# Substitutions in a nanobody against alanine–tRNA ligase

The target is alanine–tRNA ligase from Candidatus Bathyarchaeota, possibly a single domain of it.

Target sequence: MIQTANEAIKQNESTVTIFFGSNKKIANIVVMAGNTAVKKGVNAVEIVKKVAPIIGGGGGGKINFAQGGGPKPQNLQEAIRKAKELIKIQLEK

Starting nanobody, numbered sequentially: QVQLVESGGGLVQAEGSLRLSCLVSGDAFGYAELGWYRQAPGKQREFVARIFVIGYTDYADSVRGRFTISKDNSKKTLYLQMGSLQPEDTAVYYCRLHLYGTYWGQGTQVTVSS

Predicted structure:
Amino acid sequence: MIQTANEAIKQNESTVTIFFGSNKKIANIVVMAGNTAVKKGVNAVEIVKKVAPIIGGGGGGKINFAQGGGPKPQNLQEAIRKAKELIKIQLEK
Amino acid sequence: QVQLVESGGGLVQAEGSLRLSCLVSGDAFGYAELGWYRQAPGKQREFVARIFVIGYTDYADSVRGRFTISKDNSKKTLYLQMGSLQPEDTAVYYCRLHLYGTYWGQGTQVTVSS
């Protein structure tokens, strides 16, 4: 069974969405950036590569879309918090 | 502990159609990137199509418009619907699951005759 949720960060007509989910054994995180957010400096693959190790794994993708996962679902909320922090930094330049 | 088993390959005439299936065991199906790759004799394995957890799909240019990737989460099965097949599509087709590690199936042969 897939358990997923999402949170959107909107700032000055820029949208970045984090999708995430977990079960007892694994977690994943997906970062998706709208075109305006990318123009302002958001880089989804950079964010995923920095936060996926928090859940014990790795990830990859493109500047506007990236996915990661790992075997430490207990750390998912920490990874999400860090991703939000990084997105806000990137949106502020 | 992830196993992938492809099926649905075979011999088909040019311009024909074929649907490949990949049954995935284990807990990662709903959390992973899933995809199809292919390898013709003497060539490197090449990307064909992939589907991300949130449903976005990506295709190699050579198959865009002719192939459709999809999945059925309840059956833990990945599909590749192949249409307008040409002899250059002849290859062993492999199912791939990627999350933080990569898993491959054993492959299924697709042969397109002219």

All structures and effects described here are a model's predictions, plausible but untested by experiment.

## Step 1: F52M/Y100Q

In the binder, F52 of CDR2 rests against target F65, and Y100 of CDR3 covers target G57, G69, G70 and P71. If F52M/Y100Q is made, predicted binding is far poorer. The variant cannot be placed reliably on the target. Flexible chains may be poor replacements for one or both flat rings. The starting design remains the current lead.

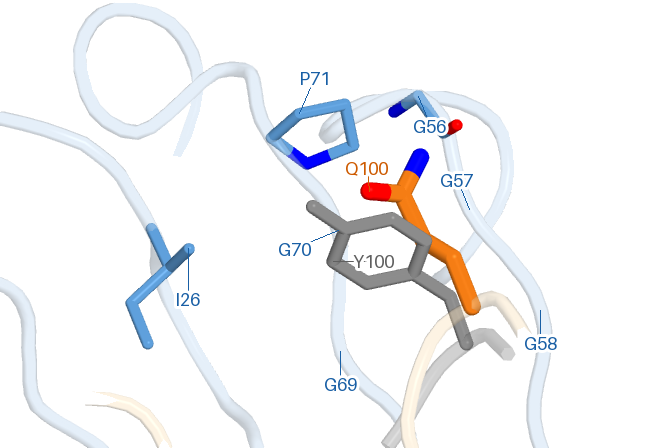
Y100Q, overlaid on the starting pose near target G57 and G69–P71, with the old side chain gray, the new one orange and target residues blue. Only one of the repeated predictions is pictured each time, with dashes for its possible hydrogen bonds; some don't hold up in repeat predictions, and the text doesn't count them.

## Step 2: V53S/Y56W

In CDR2, V53 only grazes target N28 and Q67, while Y56 contacts target M32 and F65. For predicted binding, V53S/Y56W is beneficial. W56 keeps the same partners, but S53 hydrogen-bonds to both target amides, which probably suit a hydroxyl better than valine's methyl groups. Binder D27 also gains a backbone hydrogen bond with target N23. This variant becomes the current lead.

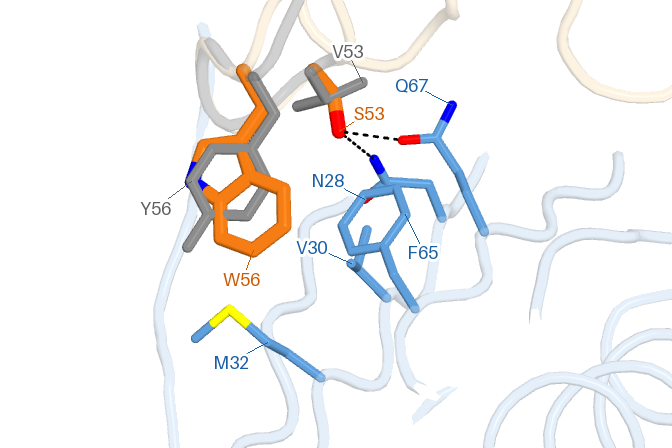
V53S and Y56W beside target N28, M32, F65 and Q67.

## Step 3: D27L/S53N

D27 of CDR1 forms a salt bridge with target K25, and S53 bonds to target N28 and Q67. When you put D27L/S53N into the binder, predicted affinity falls sharply. No dependable binding geometry emerges. Leucine cannot pair with lysine's charge, and asparagine may be too large for serine's place. Neither is kept.

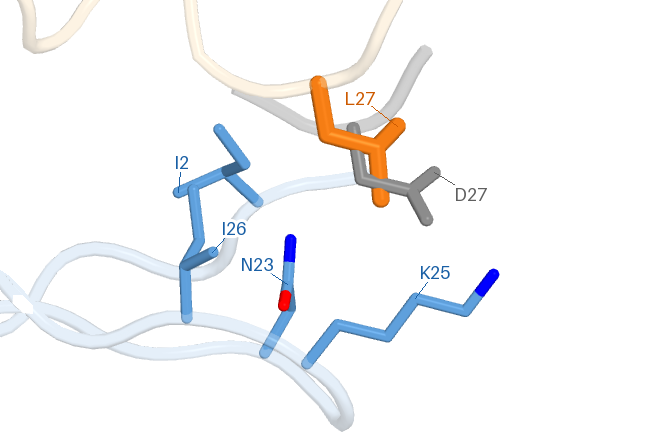
D27L near target N23 and K25.

## Step 4: A28I/Y31R

In CDR1, A28 brushes target I26, while Y31 lies against target I2, G21–N23, I26 and N28. Introduce A28I/Y31R and the model gives a steep decline in binding. I28 packs against I26 and R31 makes hydrogen bonds, but the binder loses contact with target G21 and the D27 bonds to target N23 and K25. A positive charge may be unwelcome on this lysine-bordered patch. The current lead stands.

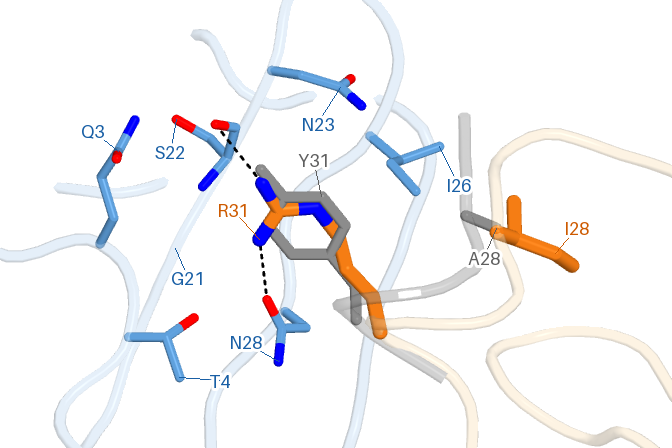
Y31R and A28I beside target S22, I26 and N28.

## Step 5: Y31L/F52W/W56I/L99I

Binder Y31 spans the patch around target S22, F52 touches target F65, W56 touches target M32 and F65, and L99 in CDR3 meets target G69. The interaction between the target and this variant is predicted to benefit.

L31 covers less surface but adds a backbone hydrogen bond with target Q67. W52 extends to Q67, I56 retains F65, and I99 reaches target I26. A closer fit around Q67 may explain the gain, though no single substitution can be credited. All four enter the current lead.

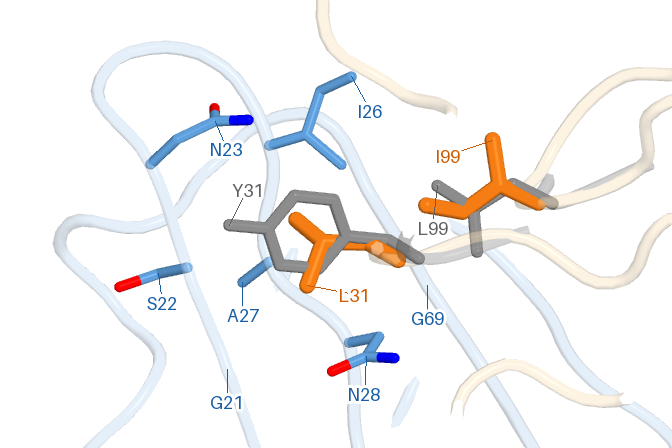
Y31L and L99I near target S22, I26, N28 and G69.

## Step 6: W52F/S53V

Binder W52 contacts target F65 and Q67, while S53 bonds to target N28 and Q67. If W52F/S53V restores the original residues, binding is likely to be much poorer. V53 makes no hydrogen bonds, and binder F52 and L31 both lose their links to Q67. Removing the hydroxyl plausibly loosens the whole network. The current lead is unchanged.

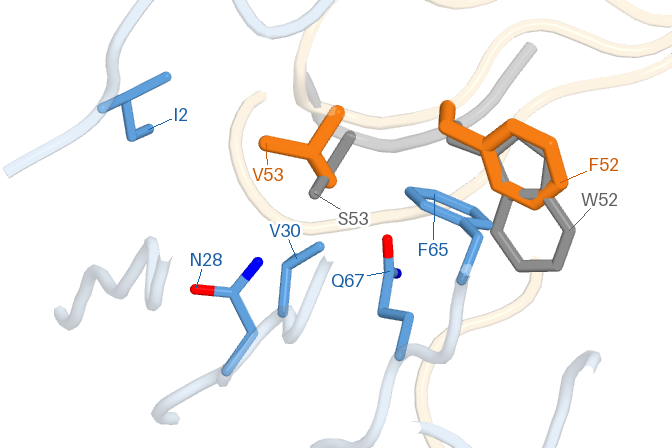
S53V and W52F beside target N28, F65 and Q67.

## Step 7: A28L/W52Y/I56Y/I99L

Binder A28 skims target I26, W52 and I56 share target F65, and I99 touches target I26 and G69. For modelled binding, this combination is detrimental. L28 gains packing with I26 as L99 loses it, and Y56 trades F65 for target M32. Y52 no longer reaches target Q67, whose backbone hydrogen bonds with binder L31 and S53 also disappear, a possible cause of the decline. None is retained.

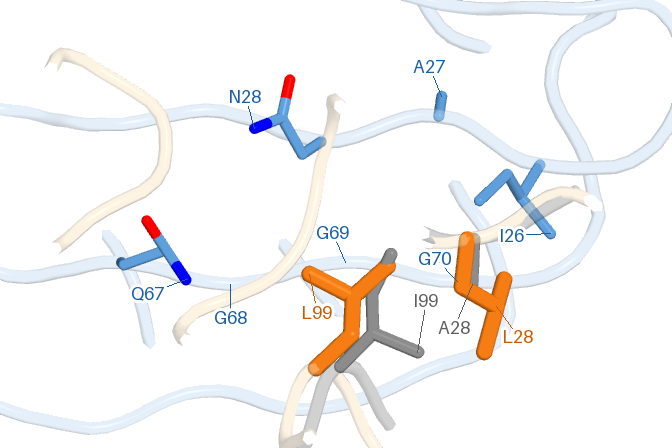
I99L and A28L near target I26, Q67 and G69.

## Step 8: A28Q/Y100D

Binder A28 lies at the edge of target I26, and Y100 covers target G57 and G69–P71. With A28Q/Y100D in the binder, predicted affinity falls. Q28 leans on I26, but D100 keeps only G70. Glycines expose flat backbone, which a ring probably covers better than a short, charged side chain. The current lead stays.

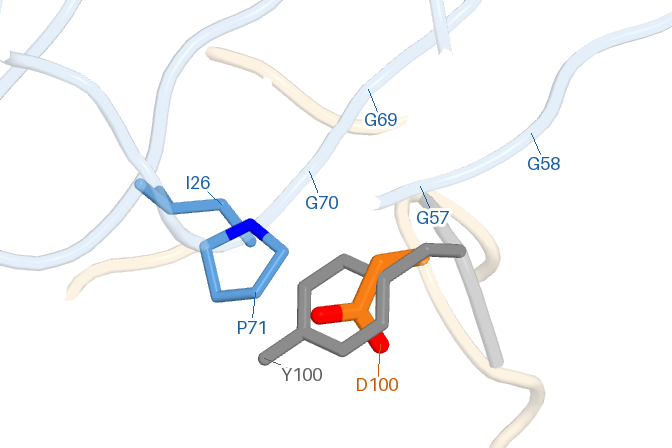
Y100D near target G57, G69, G70 and P71.

## Step 9: I54V/Y100N

I54 of CDR2 sits among target F19, V30 and F65, and Y100 lies on the glycine-rich patch. Introduce I54V/Y100N and the expected result is a decline in binding. V54 keeps its partners, whereas N100 holds only target G70 and P71. Binder I99 also loses target G69, and D27 its salt bridge. The missing ring seems the likelier cause, and both substitutions are dropped.

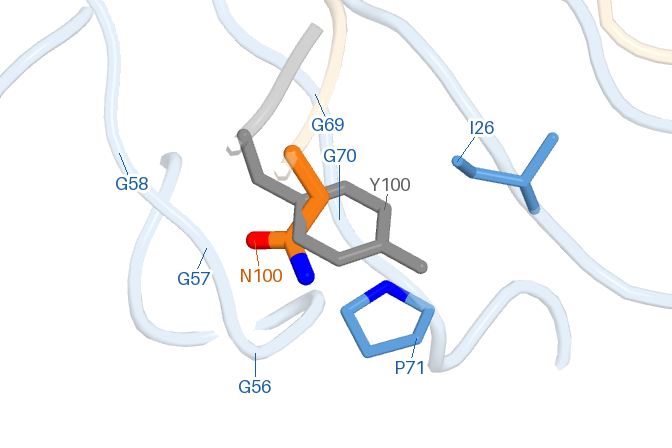
Y100N beside target G57 and G69–P71.

## Step 10: D27R/W52I

Binder D27 pairs with target K25, and W52 spans target F65 and Q67. The predicted interaction between the target and the D27R/W52I variant suffers badly. R27 still touches K25, but like charges replace the salt bridge. I52 keeps only F65, and the backbone hydrogen bonds with Q67 vanish. Either substitution could be responsible, and neither goes forward.

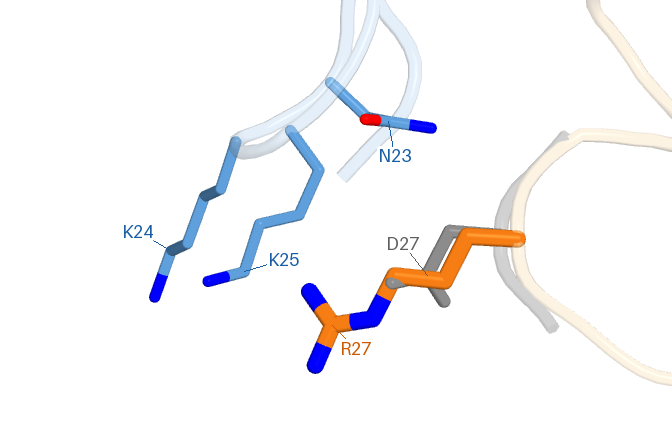
D27R next to target N23, K24 and K25.

## Step 11: I99F/Y100L

In CDR3, I99 contacts target I26 and G69, next to Y100 on the glycine-rich patch. If I99F/Y100L is made, binding is likely to be far poorer. F99 adds target A27, but L100 loses target G57 and G69, and binder L31 loses its bond with target Q67. Hydrophobicity alone seems insufficient at position 100, although the bulkier F99 may contribute. The current lead stands.

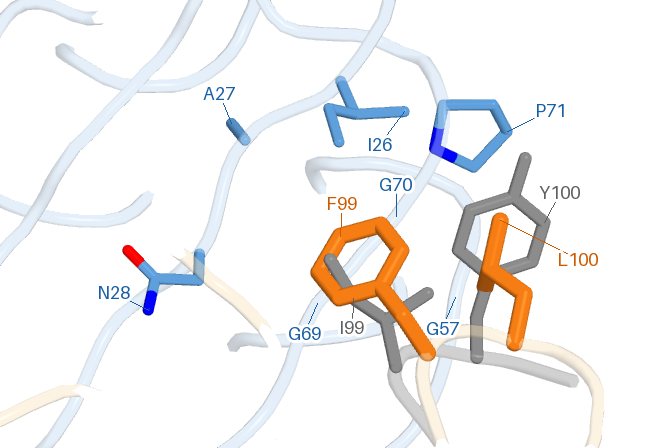
Y100L and I99F near target I26, A27 and G69–P71.

## Step 12: W52F/I56Y

Binder W52 and I56 both touch target F65, with W52 also meeting target Q67. For predicted binding, W52F/I56Y is roughly neutral. F52 and Y56 preserve those contacts, so both positions appear to allow some variety. This also points to S53V as the main liability in step 6. The current lead is retained.

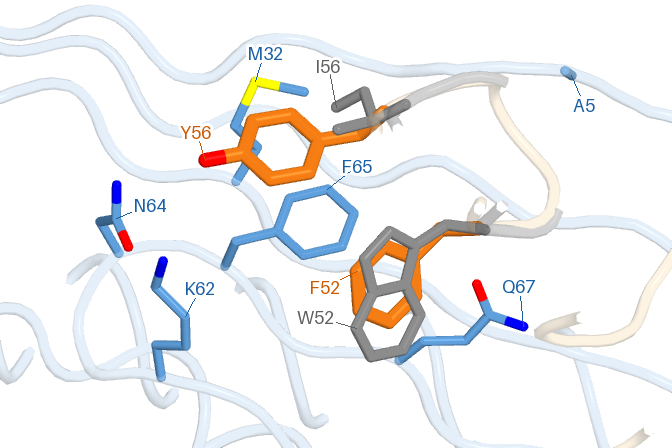
I56Y and W52F beside target F65 and Q67.

## Step 13: L31F/W52Y/I56Y/I99L

Binder L31 contacts target G21, S22, I26 and N28, W52 and I56 share target F65, and I99 meets target I26 and G69. When you put these four substitutions into the binder, computed affinity falls. F31 adds target I2 and N23, but D27 loses its bond with N23. As in step 7, Y52 misses target Q67 and L99 misses I26, so the shared substitutions may be responsible. The variant is set aside.

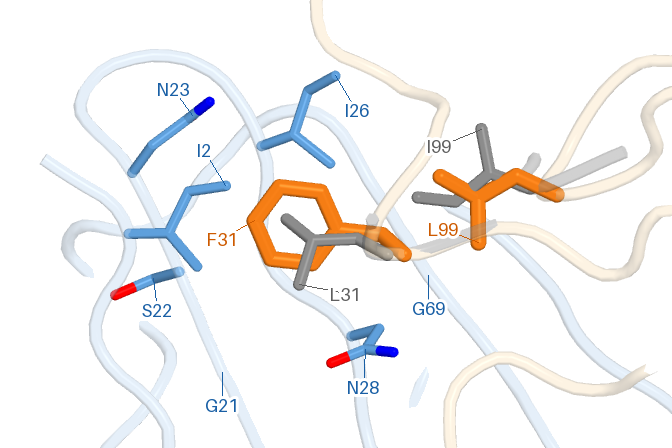
L31F and I99L near target I2, S22, I26 and G69.

## Step 14: L31M/Y100N

Binder L31 rests on the patch around target S22, and Y100 on target G57 and G69–P71. Introduce L31M/Y100N and the prediction is a large decline in binding. M31 trades target G21 for T4, N100 loses G57 and G69, and the D27 salt bridge breaks. New contacts elsewhere, including binder D58 with target K62, do not compensate. Losing the ring probably matters again, perhaps compounded by methionine's flexibility. The current lead holds.

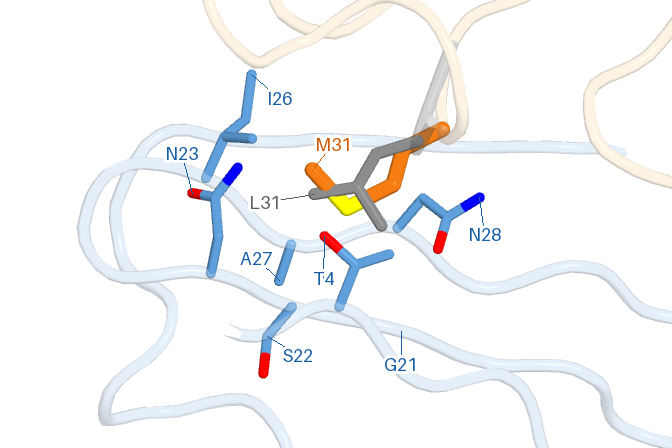
L31M among target T4, G21, S22, I26 and N28.

## Step 15: G30I/D58E

Neither G30 in CDR1 nor D58 in CDR2 makes a steady target contact. The interaction between the target and the G30I/D58E variant is expected to benefit. I30 packs against target I2, and E58 forms a salt bridge with target K62, probably helped by glutamate's longer reach. Either or both may account for the gain. This variant becomes the current lead.

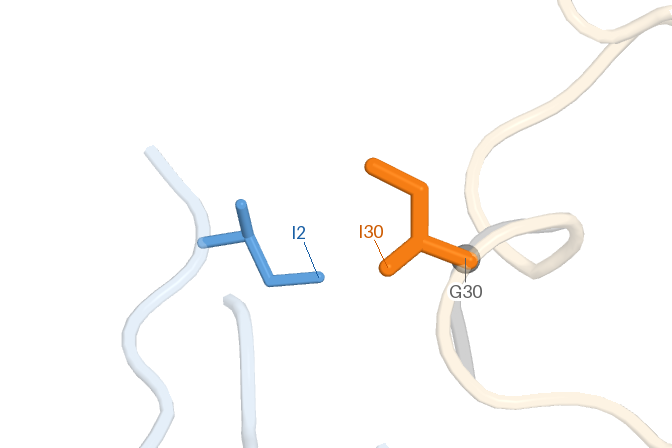
G30I beside target I2.

## Step 16: S53Q/Y100R

Binder S53 bonds to target N28 and Q67, and Y100 now contacts target I26 and G69–P71. If S53Q/Y100R is made, predicted binding is far poorer. The model finds no convincing placement, so contacts cannot explain the result. Glutamine may crowd serine's site, and arginine may fit poorly in place of the ring. Neither is adopted.

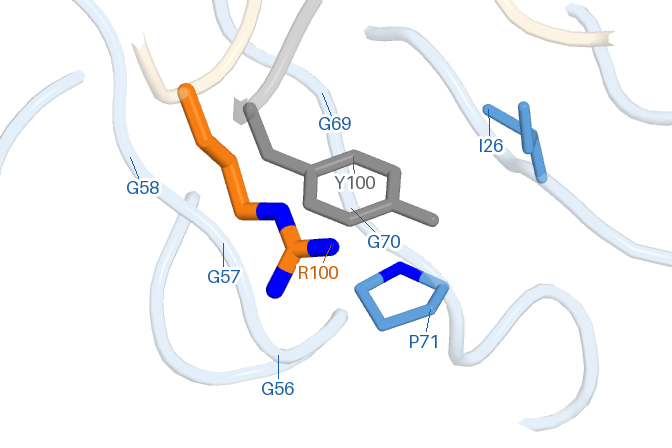
Y100R near target I26 and G69–P71.

## What the target wants from a binder

The best design comes from step 15 and carries G30I/Y31L/F52W/V53S/Y56I/D58E/L99I. It has a confidently modelled interface and is predicted to bind far better than the start.

Final sequence: QVQLVESGGGLVQAEGSLRLSCLVSGDAFILAELGWYRQAPGKQREFVARIWSIGITEYADSVRGRFTISKDNSKKTLYLQMGSLQPEDTAVYYCRLHIYGTYWGQGTQVTVSS

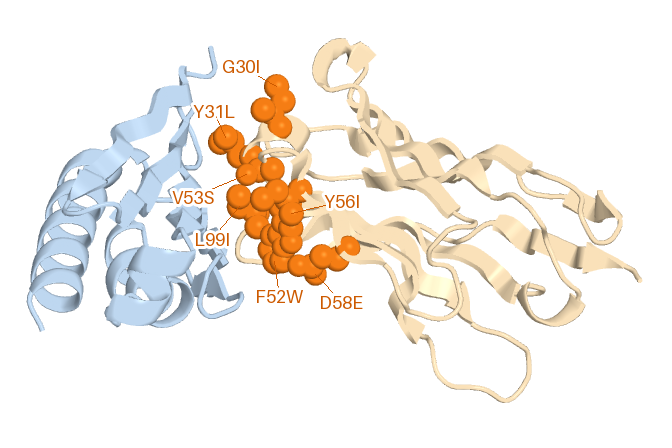
The final complex, with the target pale blue, the binder pale orange and side chains that differ from the start as orange spheres.

Because substitutions were always tested in groups, individual preferences are inferences. The predictions favor serine at binder position 53, bonding to target N28 and Q67, and tyrosine at 100, covering target G69–P71. They favor tryptophan or phenylalanine at 52 and hydrophobic residues at 54 and 56, clustered around target F65. Aliphatic side chains suit the remaining surface: isoleucine at 30 against target I2, leucine at 31 against target I26 and N28, and isoleucine at 99 against target G69. Acidic residues at 27 and 58 complement target K25 and K62.

The predictions argue against removing the ring at 100, replacing serine 53 with a larger residue, giving up the negative charge at 27, or placing arginine at 31. Enlarging binder A28 adds contact but never accompanies a predicted gain, and extra packing does not appear to make up for losing the hydrogen bonds with target Q67.